Target, a DUF7660 domain-containing protein from Chitinibacteraceae: MTTEAQTGSAPVGTLYELLQNVTDATSFLIFAHALQQDHAQRGEHWSAQNIADYLAAALDWADSTHLGKTQGLNDAPPWKRFAMFLYYGRSYP

Starting nanobody, numbered sequentially along its chain: QVQLQESGGGLVQAGGSLRLSCAASGYTSSIAWMGWYRQAPGKEREFVAAILRTGGAHYADSVKGRFTISRDNAKNTVYLQMNSLKPEDTAVYYCAALTGGYNPRWYWGQGTQVTVSS

All structures and effects on binding below came from computational prediction, not from laboratory measurement.

## Variant 1: Y107P

Versus the parent sequence, Y107P was predicted to bind worse. In the binder's CDR3, Y107 had rested against target T7, whereas proline only grazed target G8. The binder's neighboring W106 gained contact with target A34 but lost its hydrogen bonds to target G8 and Q37, suggesting that proline's constrained backbone disturbed this stretch. The edit was dropped.

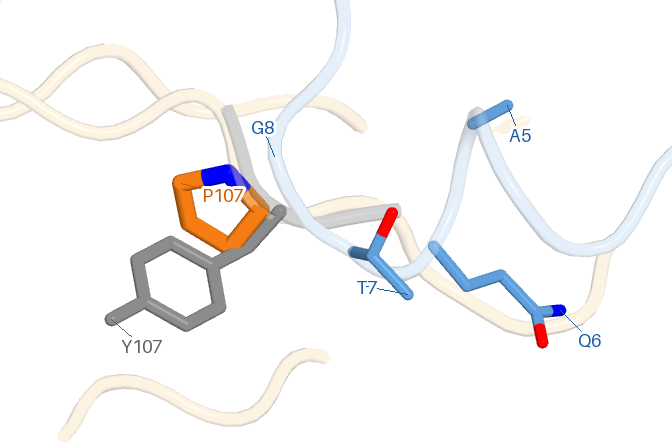
Y107P near target Q6, T7 and G8, with the old side chain in gray, the new one in orange and target residues in blue. The close-ups each come from a single predicted structure, whose polar contacts are dashed; the description keeps to bonds found in a majority of the models.

## Variant 2: A32L

The A32L variant appeared in the model to bind much less strongly than the parent sequence. Both alanine and leucine at this CDR1 position touched target H33. However, binder L98 lost contact with target A34, and binder W108 lost a hydrogen bond to the backbone of target S9. The extra bulk may have nudged the chains apart, and alanine was kept.

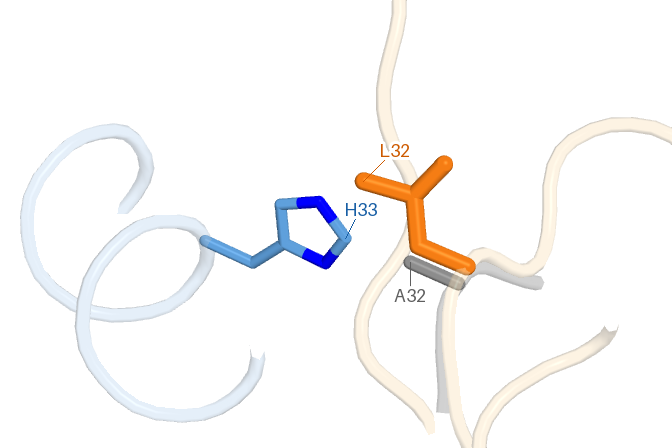
A32L beside target H33.

## Variant 3: L52K

With L52K, predicted binding was far poorer. L52, in CDR2, had nestled against T26, L29 and I30 on a target helix, but the lysine variant could not be placed reliably on the target. A charged side chain was probably a poor match for this largely nonpolar patch. The edit was discarded.

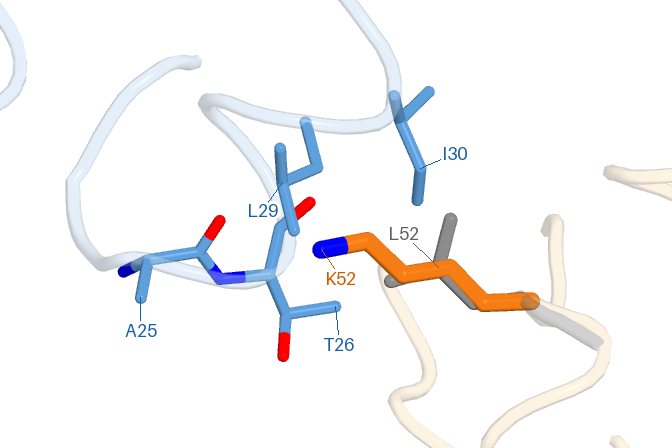
L52K laid onto the parent's pose, with target T26, L29 and I30.

## Variant 4: W106M

The W106M form was expected to grip the target much less tightly and was set aside. In CDR3, W106 had lain against target S9, A10 and Q37, with a hydrogen bond to Q37 and a backbone-to-backbone bond to target G8. Methionine left the binding arrangement uncertain, perhaps because it lacks tryptophan's broad ring and hydrogen-bonding NH.

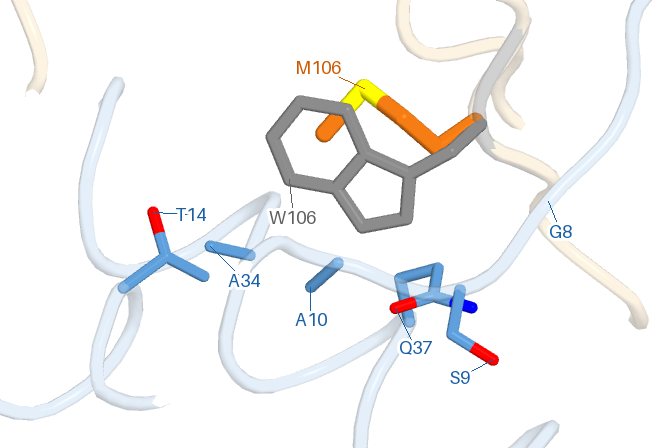
W106M superimposed on the parent's pose, with target G8, S9, A10 and Q37.

## Variant 5: R105Y

Between R105Y and the parent sequence, the variant was predicted to be by far the weaker binder. R105, in CDR3, had only brushed target Q37, yet tyrosine there gave no dependable model of the complex. So marginal a contact did not explain the loss. Arginine stayed.

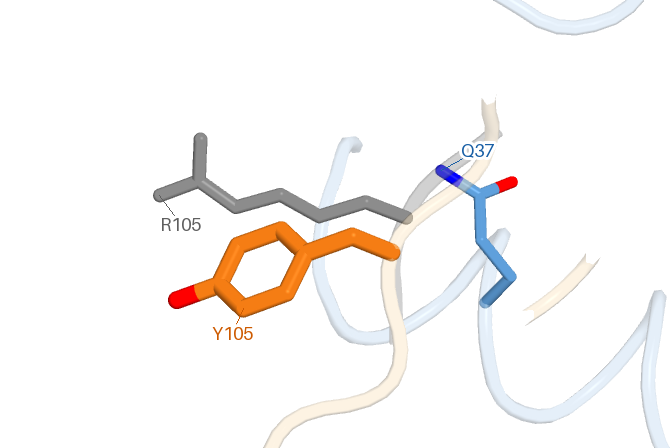
R105Y overlaid on the parent's pose, near target Q37.

## Variant 6: L98M

Compared with the parent sequence, L98M bound far worse in the prediction. This CDR3 leucine had fitted against H33, A34 and Q37 on the target helix, and with methionine the binder's position became uncertain. Since both residues are hydrophobic, leucine's compact, branched shape may have been what mattered. The edit was not kept.

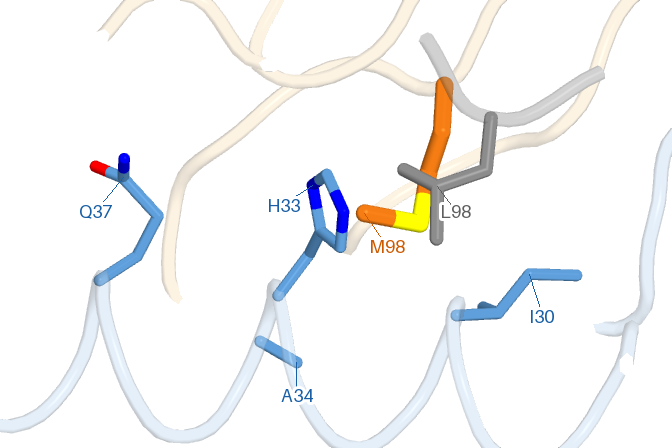
L98M with target I30, H33, A34 and Q37.

## Variant 7: L52V

The model suggested that L52V bound less strongly than the parent sequence. Valine kept the CDR2 contacts with target T26 and I30 but no longer reached target L29, a plausible cost of shortening the side chain. Elsewhere, binder H58 gained a hydrogen bond to the backbone of target N21, while binder E46 came near the similarly charged target E17. Leucine was retained.

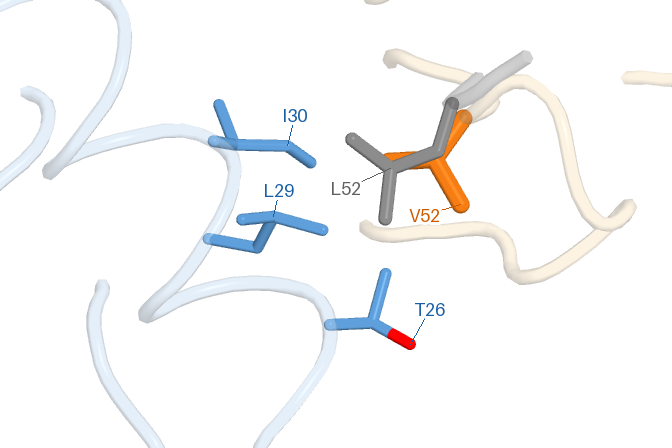
L52V against target T26, L29 and I30.

## Variant 8: P104Y

When P104Y was made, expected binding fell sharply. P104, in CDR3, had sat against target Q36, Q37 and A40, while the tyrosine variant had no well-defined placement. Proline may have both shaped the loop and offered a small surface suited to the helix, neither of which a large aromatic residue would reproduce. The edit was dropped.

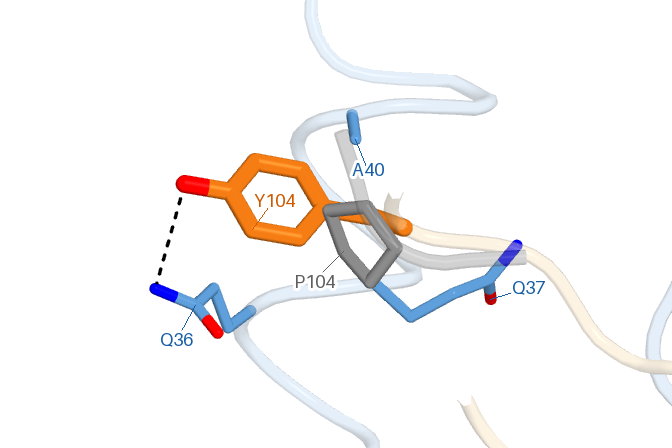
P104Y next to target Q36, Q37 and A40.

## Variant 9: L52P

The L52P form had a much looser predicted grip and was discarded. Leucine's contacts with target T26, L29 and I30 gave way to an unreliable model of the complex. Proline is short and may also have distorted CDR2. Together with lysine and valine, it suggested that this position needed nonpolar character and leucine's reach.

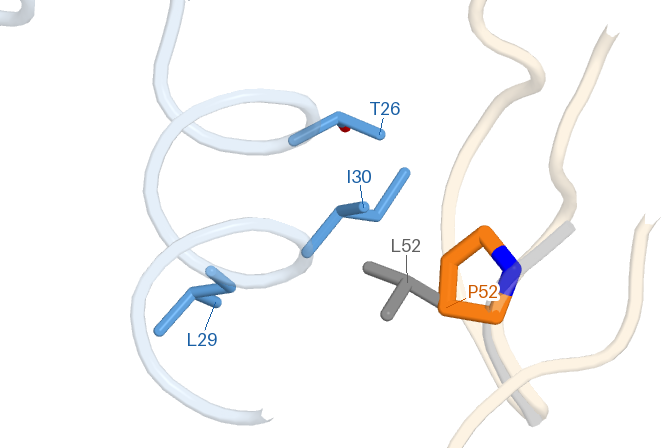
L52P with target T26, L29 and I30.

## Variant 10: W106E

Set against the parent sequence, W106E was modelled as a far weaker binder. Glutamate still touched target Q37, but tryptophan's hydrogen bonds and its contacts with target S9 and A10 disappeared, and the binder shifted. Binder R45, P104 and Y107 lost contact with target P11, Q37 and T7, respectively. New interactions, including a backbone hydrogen bond from binder R105 to target Q37, did not compensate.

As with methionine, the likely problem was losing a ring that bridged the target's N-terminal loop and helix. Tryptophan stayed.

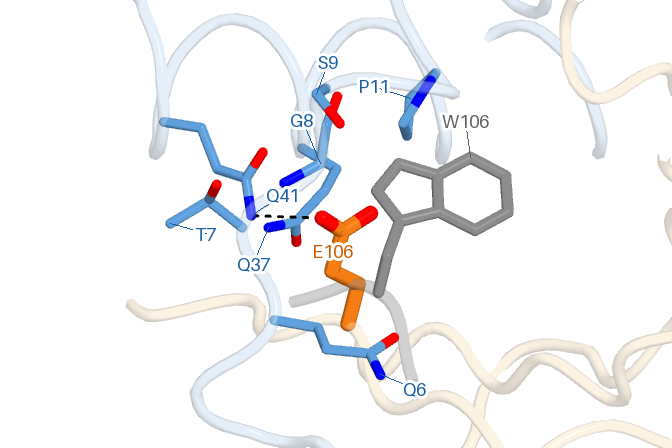
W106E with target G8, S9, P11 and Q37.

## Variant 11: H58Y

Versus the parent sequence, H58Y was computed to bind far worse. H58, in CDR2, had touched target N21, S27 and I30, but with tyrosine the binder could not be positioned with any certainty. The larger ring may have crowded this part of the interface. The edit was not carried forward.

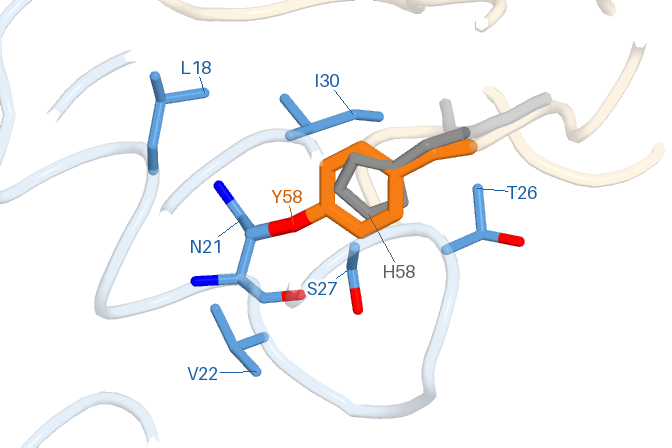
H58Y among target N21, T26, S27 and I30.

## Variant 12: Y102F

In the prediction, the Y102F variant seemed to bind much less strongly than the parent sequence. Y102, in CDR3, had only skimmed target Q36, and phenylalanine made no consistent contact with the target. The edit removed just a hydroxyl group, and the contacts did not reveal why that cost so much. Tyrosine was kept.

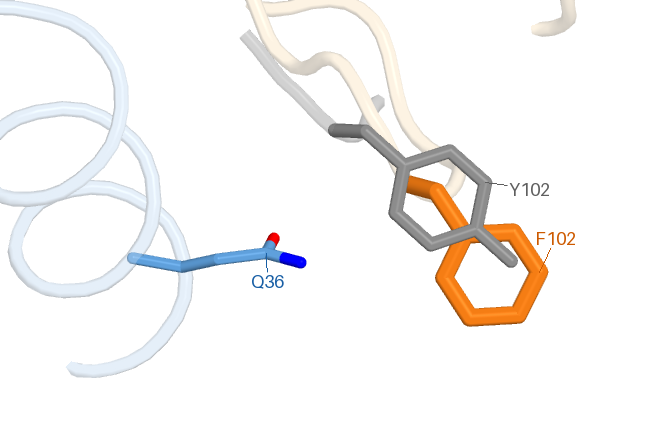
Y102F near target Q36.

## Variant 13: R105T

With R105T, binding was predicted to be poorer. This CDR3 position traded arginine's faint contact with target Q37 for threonine's contact with target T7. The penalty was smaller than with tyrosine, but again the contacts did not account for it. Arginine might have supported the loop's own conformation, and it was retained.

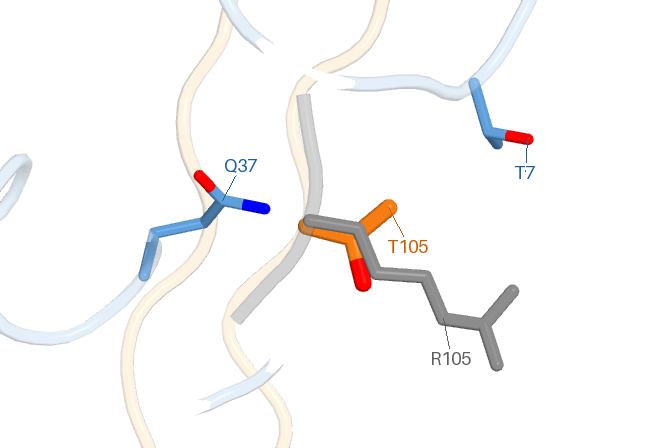
R105T with target T7 and Q37.

## Variant 14: W33L

The W33L form was predicted to hold the target far less tightly. Leucine at this CDR1 position still met target I30 and H33, but could not make tryptophan's hydrogen bond to the I30 backbone. Binder Y37 gained contact with target T14, binder H58 bonded to the backbone of target N21, and binder E46 approached the like charge of target E17. Losing the ring and its hydrogen bond was the likeliest cause, and the edit was dropped.

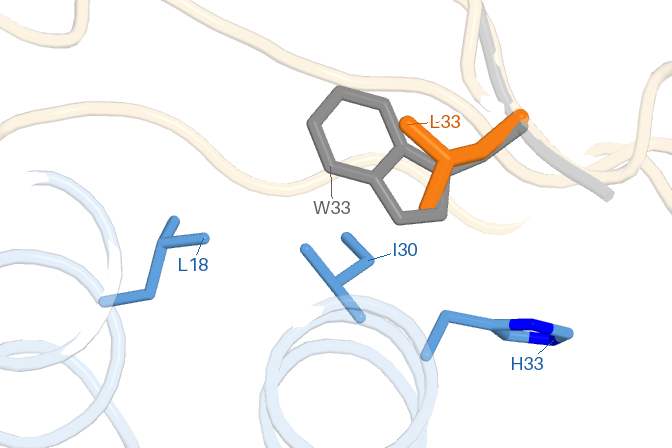
W33L against target L18, I30 and H33.

## Variant 15: H58D

Between H58D and the parent sequence, the variant was predicted to bind tighter. Aspartate preserved the CDR2 contacts with target S27 and I30 and formed a hydrogen bond to target N21, which histidine had merely touched. Binder Y59 also gained a backbone hydrogen bond to target N21, while binder Y37 and W106 gained contact with target T14 and P11, respectively. The smaller side chain may have let the binder settle closer. This variant became the parent sequence.

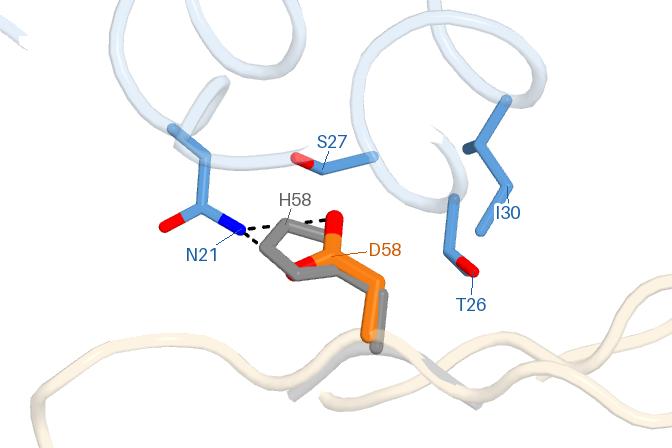
H58D with target N21, S27 and I30.

## Variant 16: D58A

Compared with the new parent sequence, D58A was expected to bind better. Alanine gave up aspartate's hydrogen bond to target N21 and its contact with target I30, touching only target S27. That bond therefore seemed dispensable. From tyrosine through histidine and aspartate to alanine, predicted binding improved as the side chain shrank, which pointed to limited room, although removing the charge may also have helped. The edit was carried forward into the parent sequence.

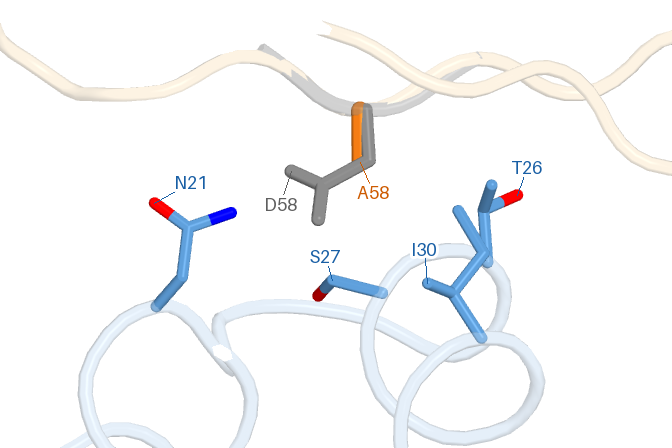
D58A with target N21, S27 and I30.

## Variant 17: Y59L

The model indicated that Y59L bound about as strongly as the parent sequence. Tyrosine and leucine at this CDR2 position both hydrogen-bonded to target N21 through the binder's backbone, which probably explained why the side chain made little difference. With no clear gain, tyrosine stayed.

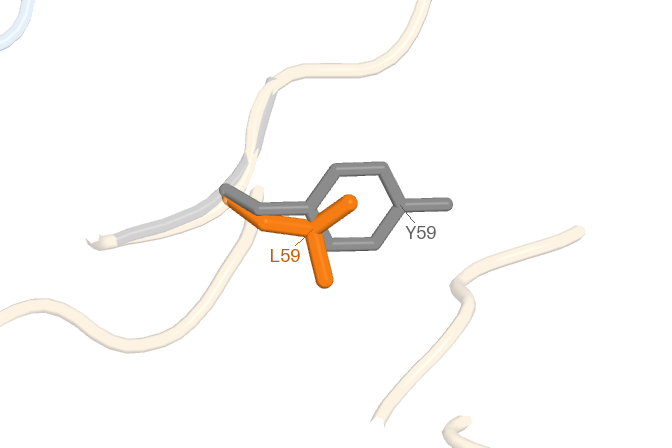
Y59L, with no target residue close enough to be drawn.

## Variant 18: A50T

Once A50T was made, predicted binding was much poorer. Alanine and threonine at this CDR2 position both touched target I30, so the contacts alone did not explain the drop. Threonine's added bulk or its hydroxyl may have been hard to accommodate against that nonpolar side chain. The edit was discarded.

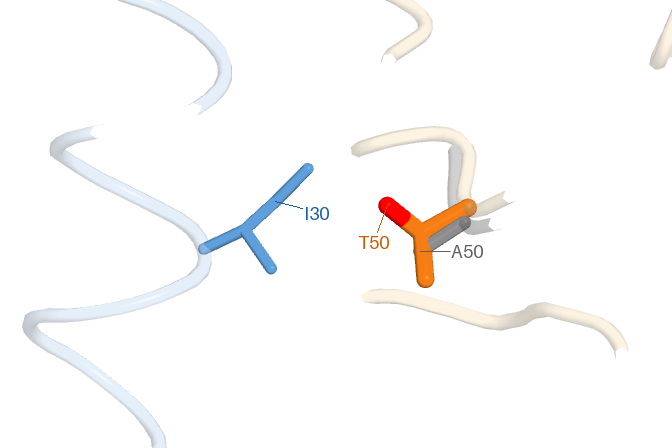
A50T beside target I30.

## The resulting design

The best design overall was variant 16, which differed from the start only by H58A, reached by way of aspartate. It was predicted to bind better than the starting nanobody, and its interface was modelled with confidence.

Final sequence: QVQLQESGGGLVQAGGSLRLSCAASGYTSSIAWMGWYRQAPGKEREFVAAILRTGGAAYADSVKGRFTISRDNAKNTVYLQMNSLKPEDTAVYYCAALTGGYNPRWYWGQGTQVTVSS

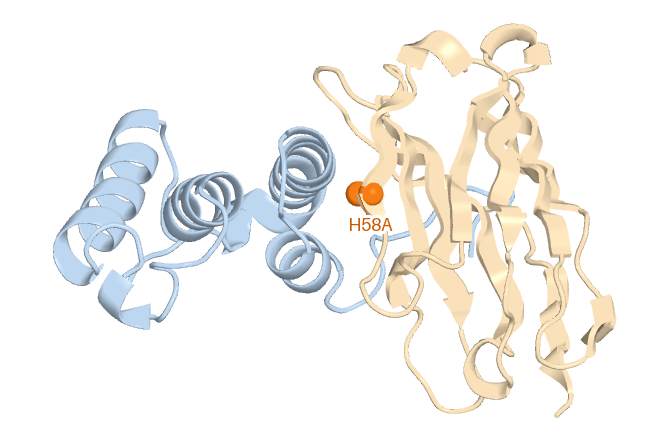
The whole final complex, with the target in pale blue, the binder in pale orange and the changed side chain, A58, as orange spheres.

## What the predictions favored

Along the target helix from T26 to A40, the predictions favored closely fitted, mostly nonpolar side chains on the binder. These were leucine at 52 against target T26, L29 and I30, leucine at 98 against target H33, A34 and Q37, and proline at 104 against target Q36, Q37 and A40. Tryptophan was preferred at binder 33 and 106, probably for combining a broad ring with a hydrogen bond, to the target I30 backbone and target Q37, respectively. Alanine did best at binder 32, 50 and 58, facing target H33, I30 and S27.

The target's N-terminal loop was held by binder W106, Y107 and W108, largely through hydrogen bonds involving the backbone. Binder framework residues Y37, R45 and F47 covered target P11, T14, E17 and L18, although the framework was never varied. Binder 59 bonded to target N21 through its backbone and accepted tyrosine or leucine.

The predictions argued against added bulk at binder 32, 50, 58 and 104, a charged or shorter residue at 52, methionine at 98, proline at 107, and replacing W33 or W106. They also favored keeping binder Y102 and R105, even though both made little contact with the target.